The starting design is a 67-residue minibinder that rests its first and third helices on a largely helical face of its target, the Cyclic-phosphate processing Receiver domain-containing protein. All structures and binding outcomes here are computed, not measured.

Target: MKVFVDDLRKCPERYELFRSAEDFLDWRKKNNDVEIDILALDHDLGENCLNGYELVQELVKSTRMDNIKTIIFHTDNLIGMKNMYYYLSNAQKHGIISKNIVINPNKYNCLDGKFTHSLYRIIK

Starting design: MRRRRRRRRRIRRAGRQFGLDFLELLRARGVPFGPEAERFLEENVGRNGRFTFEAFDRQFDLLFPPR

On binder helix 1, Phe18, Phe22 and Leu25 gather around target Tyr87, flanked by hydrogen bonds from Asp21 and Arg29. On helix 3, Phe53 and Asp57 meet target Tyr86. Each candidate carries mutations in the binder and is compared with the reference, the best design so far.

## Candidate 1

Judged against the reference, changing isoleucine 11 to methionine, aspartate 21 to alanine, phenylalanine 22 to serine and arginine 29 to proline confers diminished predicted binding. No reliable pose emerges. These helix 1 mutations remove Asp21's hydrogen bond to target Tyr53, the ring against target Tyr87 and His94, and Arg29's bonds to the target backbone. Proline may also distort the helix.

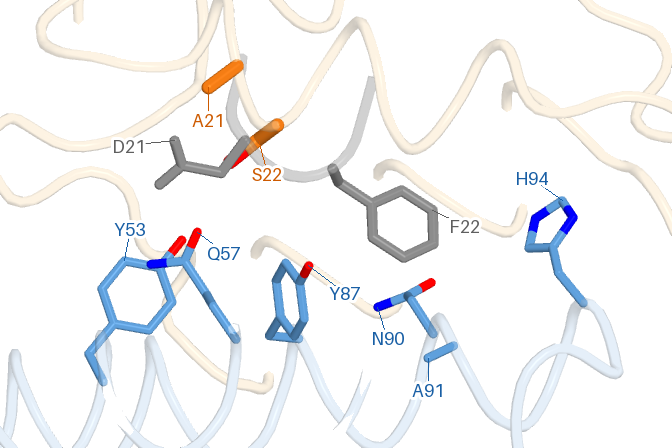
Phenylalanine 22 to serine and aspartate 21 to alanine, overlaid on the reference pose near target Tyr53 and Tyr87, with old side chains gray, new ones orange and target residues blue. Each close-up shows one of several predicted models, with close polar atoms joined by dashes; the text follows the consensus of the predictions, so the two can differ.

## Candidate 2

With aspartate 21 to glutamine, glutamate 24 to alanine, glutamate 54 to serine and phenylalanine 64 to aspartate, predicted affinity decreases. The placement is uncertain. The binder gives up carboxylates near target Tyr53, Lys61 and Lys82, and a loop ring against target His94; any of these could matter.

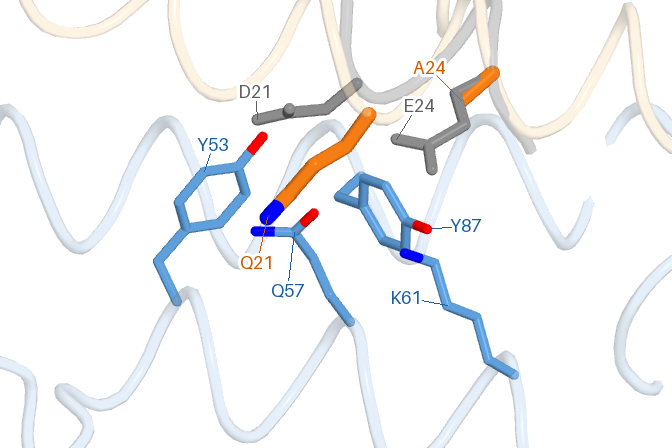
Aspartate 21 to glutamine and glutamate 24 to alanine, overlaid on the reference pose near target Tyr53 and Lys61.

## Candidate 3

Arginine 10 to alanine with phenylalanine 18 to leucine is predicted to be affinity-enhancing. Both lie in helix 1, where position 10 has no lasting contact either way. Phe18 lies against target Tyr86 and Tyr87, whereas Leu18 meets Tyr53 and Tyr87. The smaller hydrophobe may fit better among these rings, though its effect is not isolated. Both mutations enter the reference.

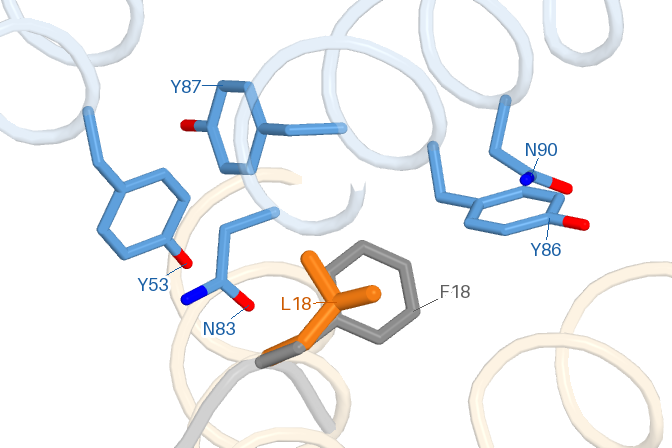
Phenylalanine 18 to leucine, with target Tyr53, Tyr86 and Tyr87.

## Candidate 4

With leucine 18 to serine and phenylalanine 64 to methionine, affinity is estimated to be far lower than the reference's. No dependable pose forms. Serine is probably too small and polar to replace leucine against the target's tyrosines, but the ring on target His94 goes too.

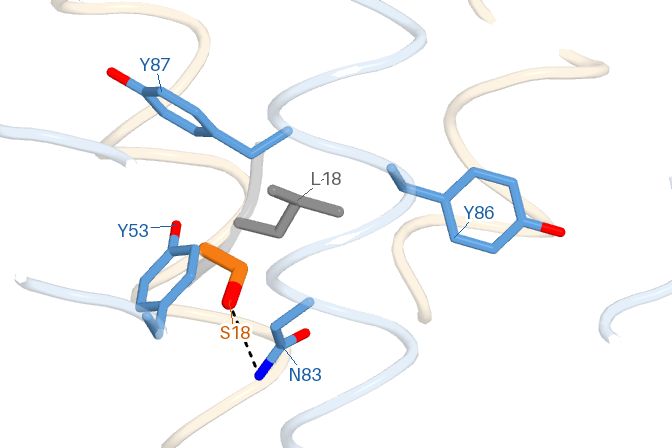
Leucine 18 to serine, with target Tyr53 and Tyr87.

## Candidate 5

Alanine 14 to isoleucine with glutamate 54 to leucine confers greatly diminished predicted binding. The complex is not confidently placed. In the reference, Ala14 on helix 1 grazes target Ile79 and Asn83, so a branched side chain may crowd them. Binder Glu54 by now only brushes target Lys82.

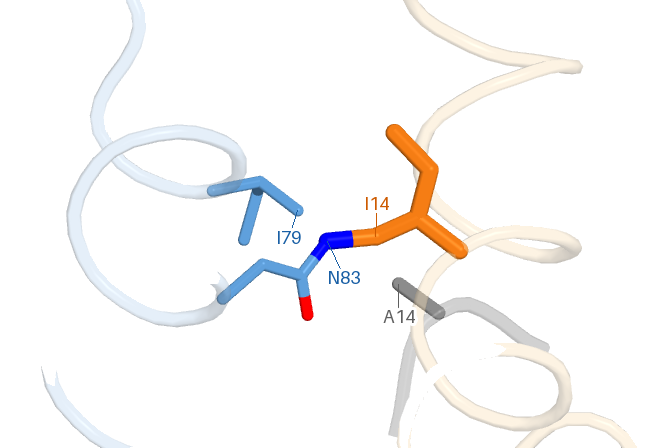
Alanine 14 to isoleucine, with target Ile79 and Asn83.

## Candidate 6

With phenylalanine 22 to methionine and glutamate 54 to glutamine, predicted affinity increases. Met22 keeps contact with target Tyr87 and Asn90 but releases Ala91 and His94, while Gln54 on helix 3 reaches target Ile123. Binder Leu18 gains target Tyr86, and binder Glu24 forms a salt bridge with target Lys61, although binder Phe56 leaves target Asn90. Flexible methionine may let helix 1 settle better. Both mutations are carried forward.

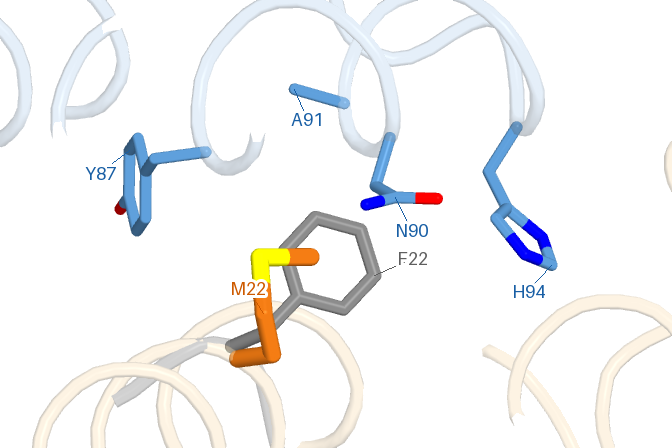
Phenylalanine 22 to methionine, with target Tyr87, Asn90 and His94.

## Candidate 7

Combining alanine 14 to tyrosine, glutamine 17 to leucine, glutamine 54 to tyrosine and phenylalanine 60 to glutamine is predicted to be strongly affinity-reducing. The pose becomes unreliable. Bulk again enters position 14, near target Ile79, and helix 3 loses the ring that covers target Asn90 and His94.

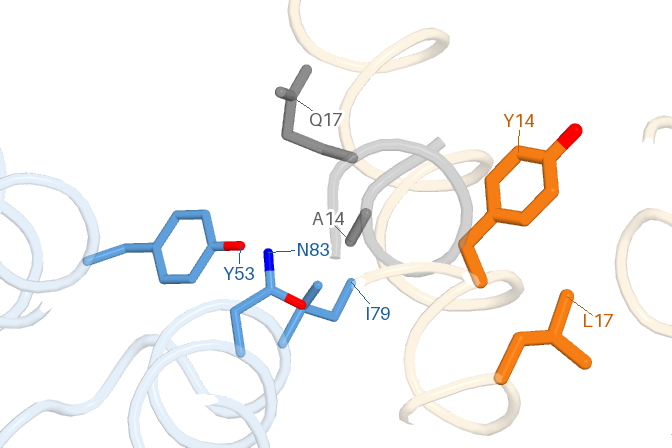
Alanine 14 to tyrosine and glutamine 17 to leucine, overlaid on the reference pose near target Tyr53, Ile79 and Asn83.

## Candidate 8

With glutamate 24 to arginine and leucine 25 to valine, estimated affinity is far below the reference's. No clear binding mode appears. On helix 1, arginine puts a positive charge where glutamate pairs with target Lys61. Valine may be too short to fill leucine's place among target Val60, Tyr87 and Ile96.

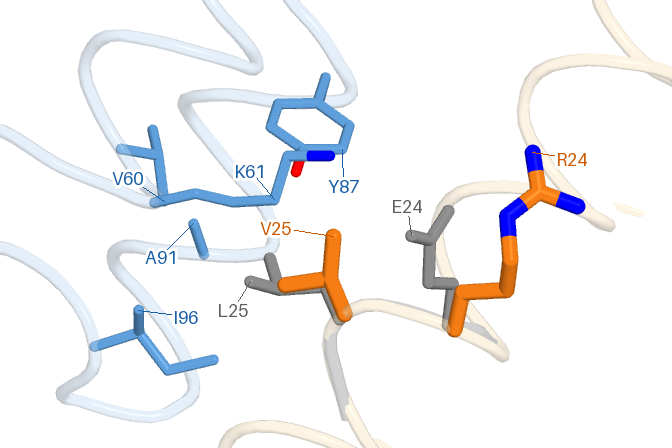
Leucine 25 to valine and glutamate 24 to arginine, overlaid on the reference pose near target Val60, Lys61 and Ile96.

## Candidate 9

Changing alanine 10 to serine, aspartate 21 to tyrosine, leucine 26 to tyrosine and phenylalanine 60 to leucine confers much weaker predicted binding. The docking is uncertain. A large ring may not fit where Asp21 nestles among target Tyr53, Gln57 and Tyr87, and two side chains against target His94 change as well.

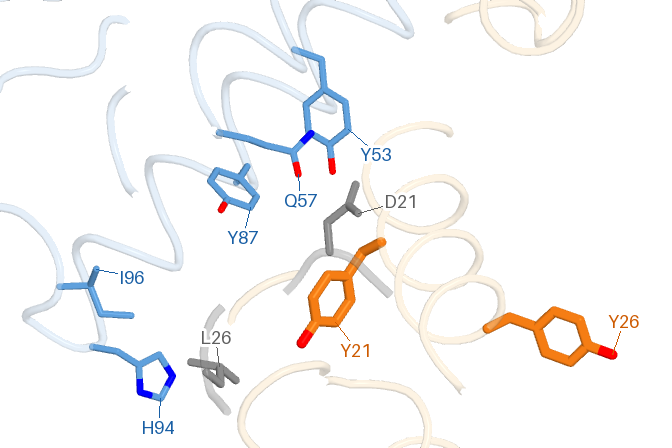
Aspartate 21 to tyrosine and leucine 26 to tyrosine, overlaid on the reference pose near target Tyr53 and His94.

## Candidate 10

With isoleucine 11 to tyrosine, aspartate 21 to isoleucine, proline 66 to tryptophan and arginine 67 to glutamine, predicted affinity decreases sharply. No trustworthy pose results. Isoleucine's side chain cannot hydrogen-bond to target Tyr53, while the other mutations disturb contacts with target Ile79 and, at the binder's tail, Lys93 and His94.

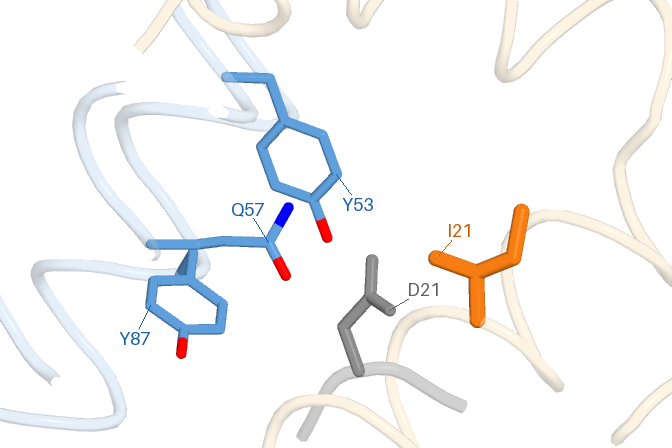
Aspartate 21 to isoleucine, overlaid on the reference pose near target Tyr53, Gln57 and Tyr87.

## Candidate 11

Together, aspartate 21 to glycine, phenylalanine 53 to isoleucine, phenylalanine 60 to leucine and arginine 67 to glutamine are predicted to reduce affinity greatly. The placement is again doubtful. Glycine removes the bond to target Tyr53 and may loosen helix 1. Helix 3 loses rings against target Tyr86 and Asn90.

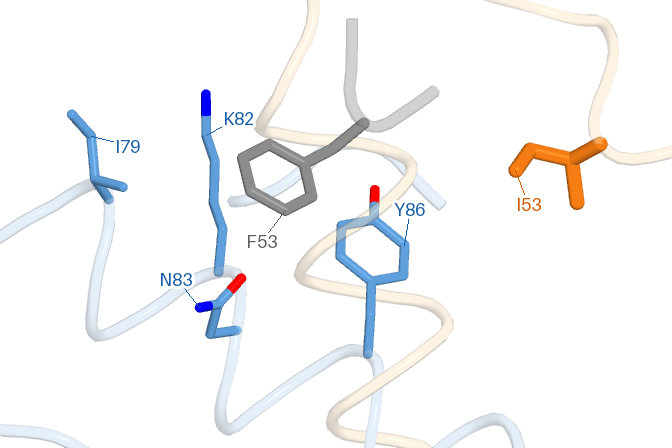
Phenylalanine 53 to isoleucine, overlaid on the reference pose near target Lys82, Asn83 and Tyr86.

## Candidate 12

With glutamine 17 to arginine and arginine 67 to glutamine, affinity is estimated to be lower than the reference's. On helix 1, Arg17 lies against target Tyr53 and forms a salt bridge with target Glu54. However, terminal Gln67 only skims target His94, on which arginine rests, and binder Glu24 loses its salt bridge to target Lys61. These losses may outweigh the gains.

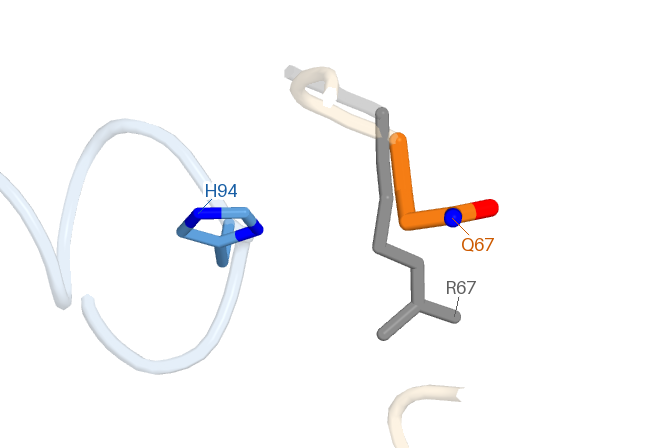
Arginine 67 to glutamine, with target His94.

## Candidate 13

Changing glutamine 17 to arginine, leucine 26 to phenylalanine, glycine 46 to alanine and aspartate 57 to glutamine confers greatly improved predicted binding. Arg17 again leans on target Tyr53, which glutamine only grazes. Phe26 extends its position's reach from target His94 to Ile96, and binder Asp21 adds a hydrogen bond to target Gln57.

On helix 3, the binder's new Gln57 keeps the contact with target Tyr86 and the hydrogen bond to Asn90, but gives up the salt bridge to Lys93. Ala46, in a loop, makes no lasting contact. Broader packing plausibly helps, though no mutation can be credited alone. All four join the reference.

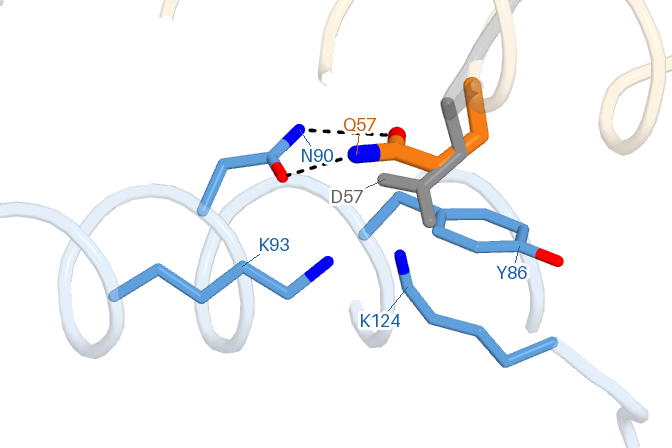
Aspartate 57 to glutamine, with target Tyr86, Asn90 and Lys93.

## Candidate 14

With arginine 17 to glutamine, phenylalanine 53 to glutamine, phenylalanine 56 to leucine and glutamine 57 to aspartate, predicted affinity falls steeply. Asp57 regains the salt bridge to target Lys93, but positions 53 and 57 both leave target Tyr86, and Gln17 scarcely reaches target Tyr53. The charge pair apparently cannot make up for the lost packing.

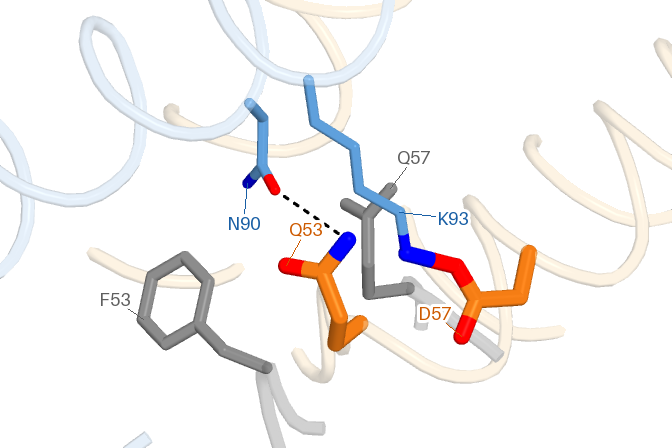
Phenylalanine 53 to glutamine and glutamine 57 to aspartate, with the reference overlaid on the new pose near target Asn90 and Lys93.

## Candidate 15

Methionine 1 to glutamine with arginine 67 to glutamine is predicted to be strongly affinity-reducing. No reliable pose emerges. The contacts do not explain this: at the binder's two ends, Met1 has no steady partner and Arg67 only brushes target Lys93 and Lys99.

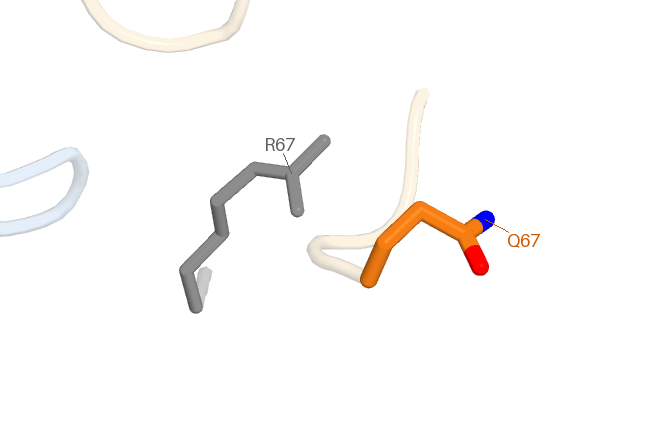
Arginine 67 to glutamine, overlaid on the reference pose, with no target residue near enough to draw.

## Candidate 16

With alanine 10 to arginine, phenylalanine 53 to leucine, phenylalanine 60 to histidine and aspartate 61 to glutamate, estimated affinity is much lower than the reference's. The binding mode is unresolved. Leucine may cover target Lys82, Asn83 and Tyr86 less well than a flat ring, but helix 3 also changes where it meets target Asn90 and pairs with Lys93.

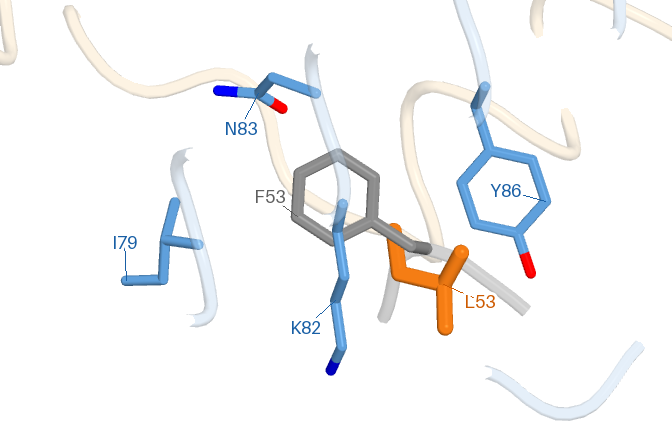
Phenylalanine 53 to leucine, with target Lys82, Asn83 and Tyr86.

## Candidate 17

Changing leucine 25 to isoleucine, arginine 29 to tyrosine, phenylalanine 60 to isoleucine and arginine 67 to lysine confers greatly diminished predicted binding. The pose is not dependable. Isoleucine, like valine, branches close to the backbone and may fit poorly at position 25. Tyrosine is unlikely to reproduce arginine's hydrogen bonds to the backbone of target Val60 and Lys61.

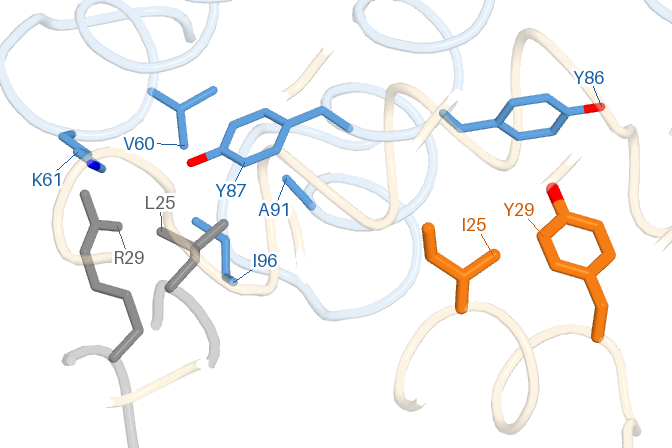
Leucine 25 to isoleucine and arginine 29 to tyrosine, overlaid on the reference pose near target Val60, Lys61 and Ile96.

## Candidate 18

With phenylalanine 26 to tyrosine and glutamine 57 to lysine, predicted affinity decreases sharply. The complex cannot be placed with confidence. The added hydroxyl may be poorly accommodated beside target His94 and Ile96. Lysine replaces the amide bonded to target Asn90 and may repel target Lys93.

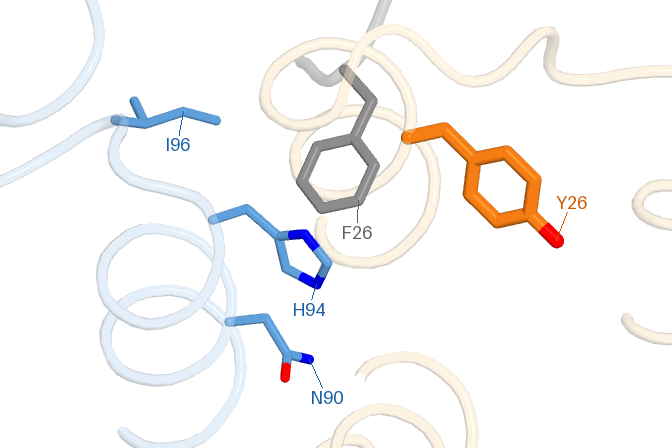
Phenylalanine 26 to tyrosine, overlaid on the reference pose near target His94 and Ile96.

## The resulting design

The best design is candidate 13, which also carries the mutations of candidates 3 and 6. Its interface is confidently modelled, and its predicted binding is far better than the starting design's.

Final design: MRRRRRRRRAIRRAGRRLGLDMLELFRARGVPFGPEAERFLEENVARNGRFTFQAFQRQFDLLFPPR

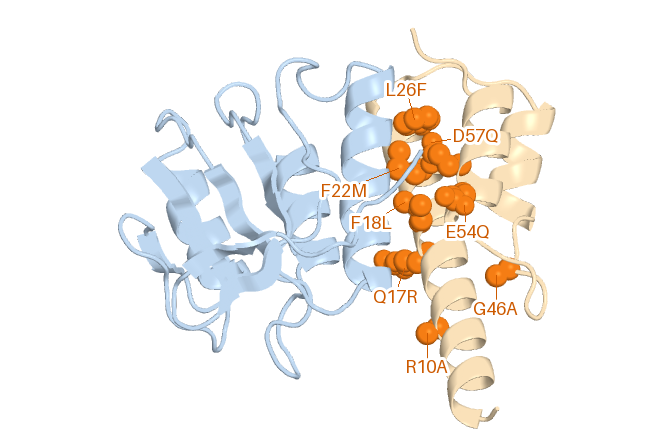
The final complex, with the target pale blue, the binder pale orange and side chains that differ from the start as orange spheres.

Because mutations always come in groups, each positional preference is an inference. On binder helix 1, the predictions favor nonpolar side chains around target Tyr87 and Ile96: leucine at 18 and 25, methionine at 22 and phenylalanine at 26. Polar anchors flank them, with Asp21 bonding to target Tyr53 and Gln57, and Arg29 to the target backbone. Arg17 against target Tyr53 also belongs to the favored set, though it does not guarantee a gain.

On binder helix 3, the predictions favor phenylalanine at 53 and 60 and glutamine at 57, covering target Tyr86 and Asn90, with Asp61 paired to target Lys93. They disfavor candidates that enlarge Ala14, put valine or isoleucine at 25 or tyrosine at 26, bring positive charge to 24 or 57, or replace Asp21, Arg29, Phe53, Phe60, Phe64 or Arg67.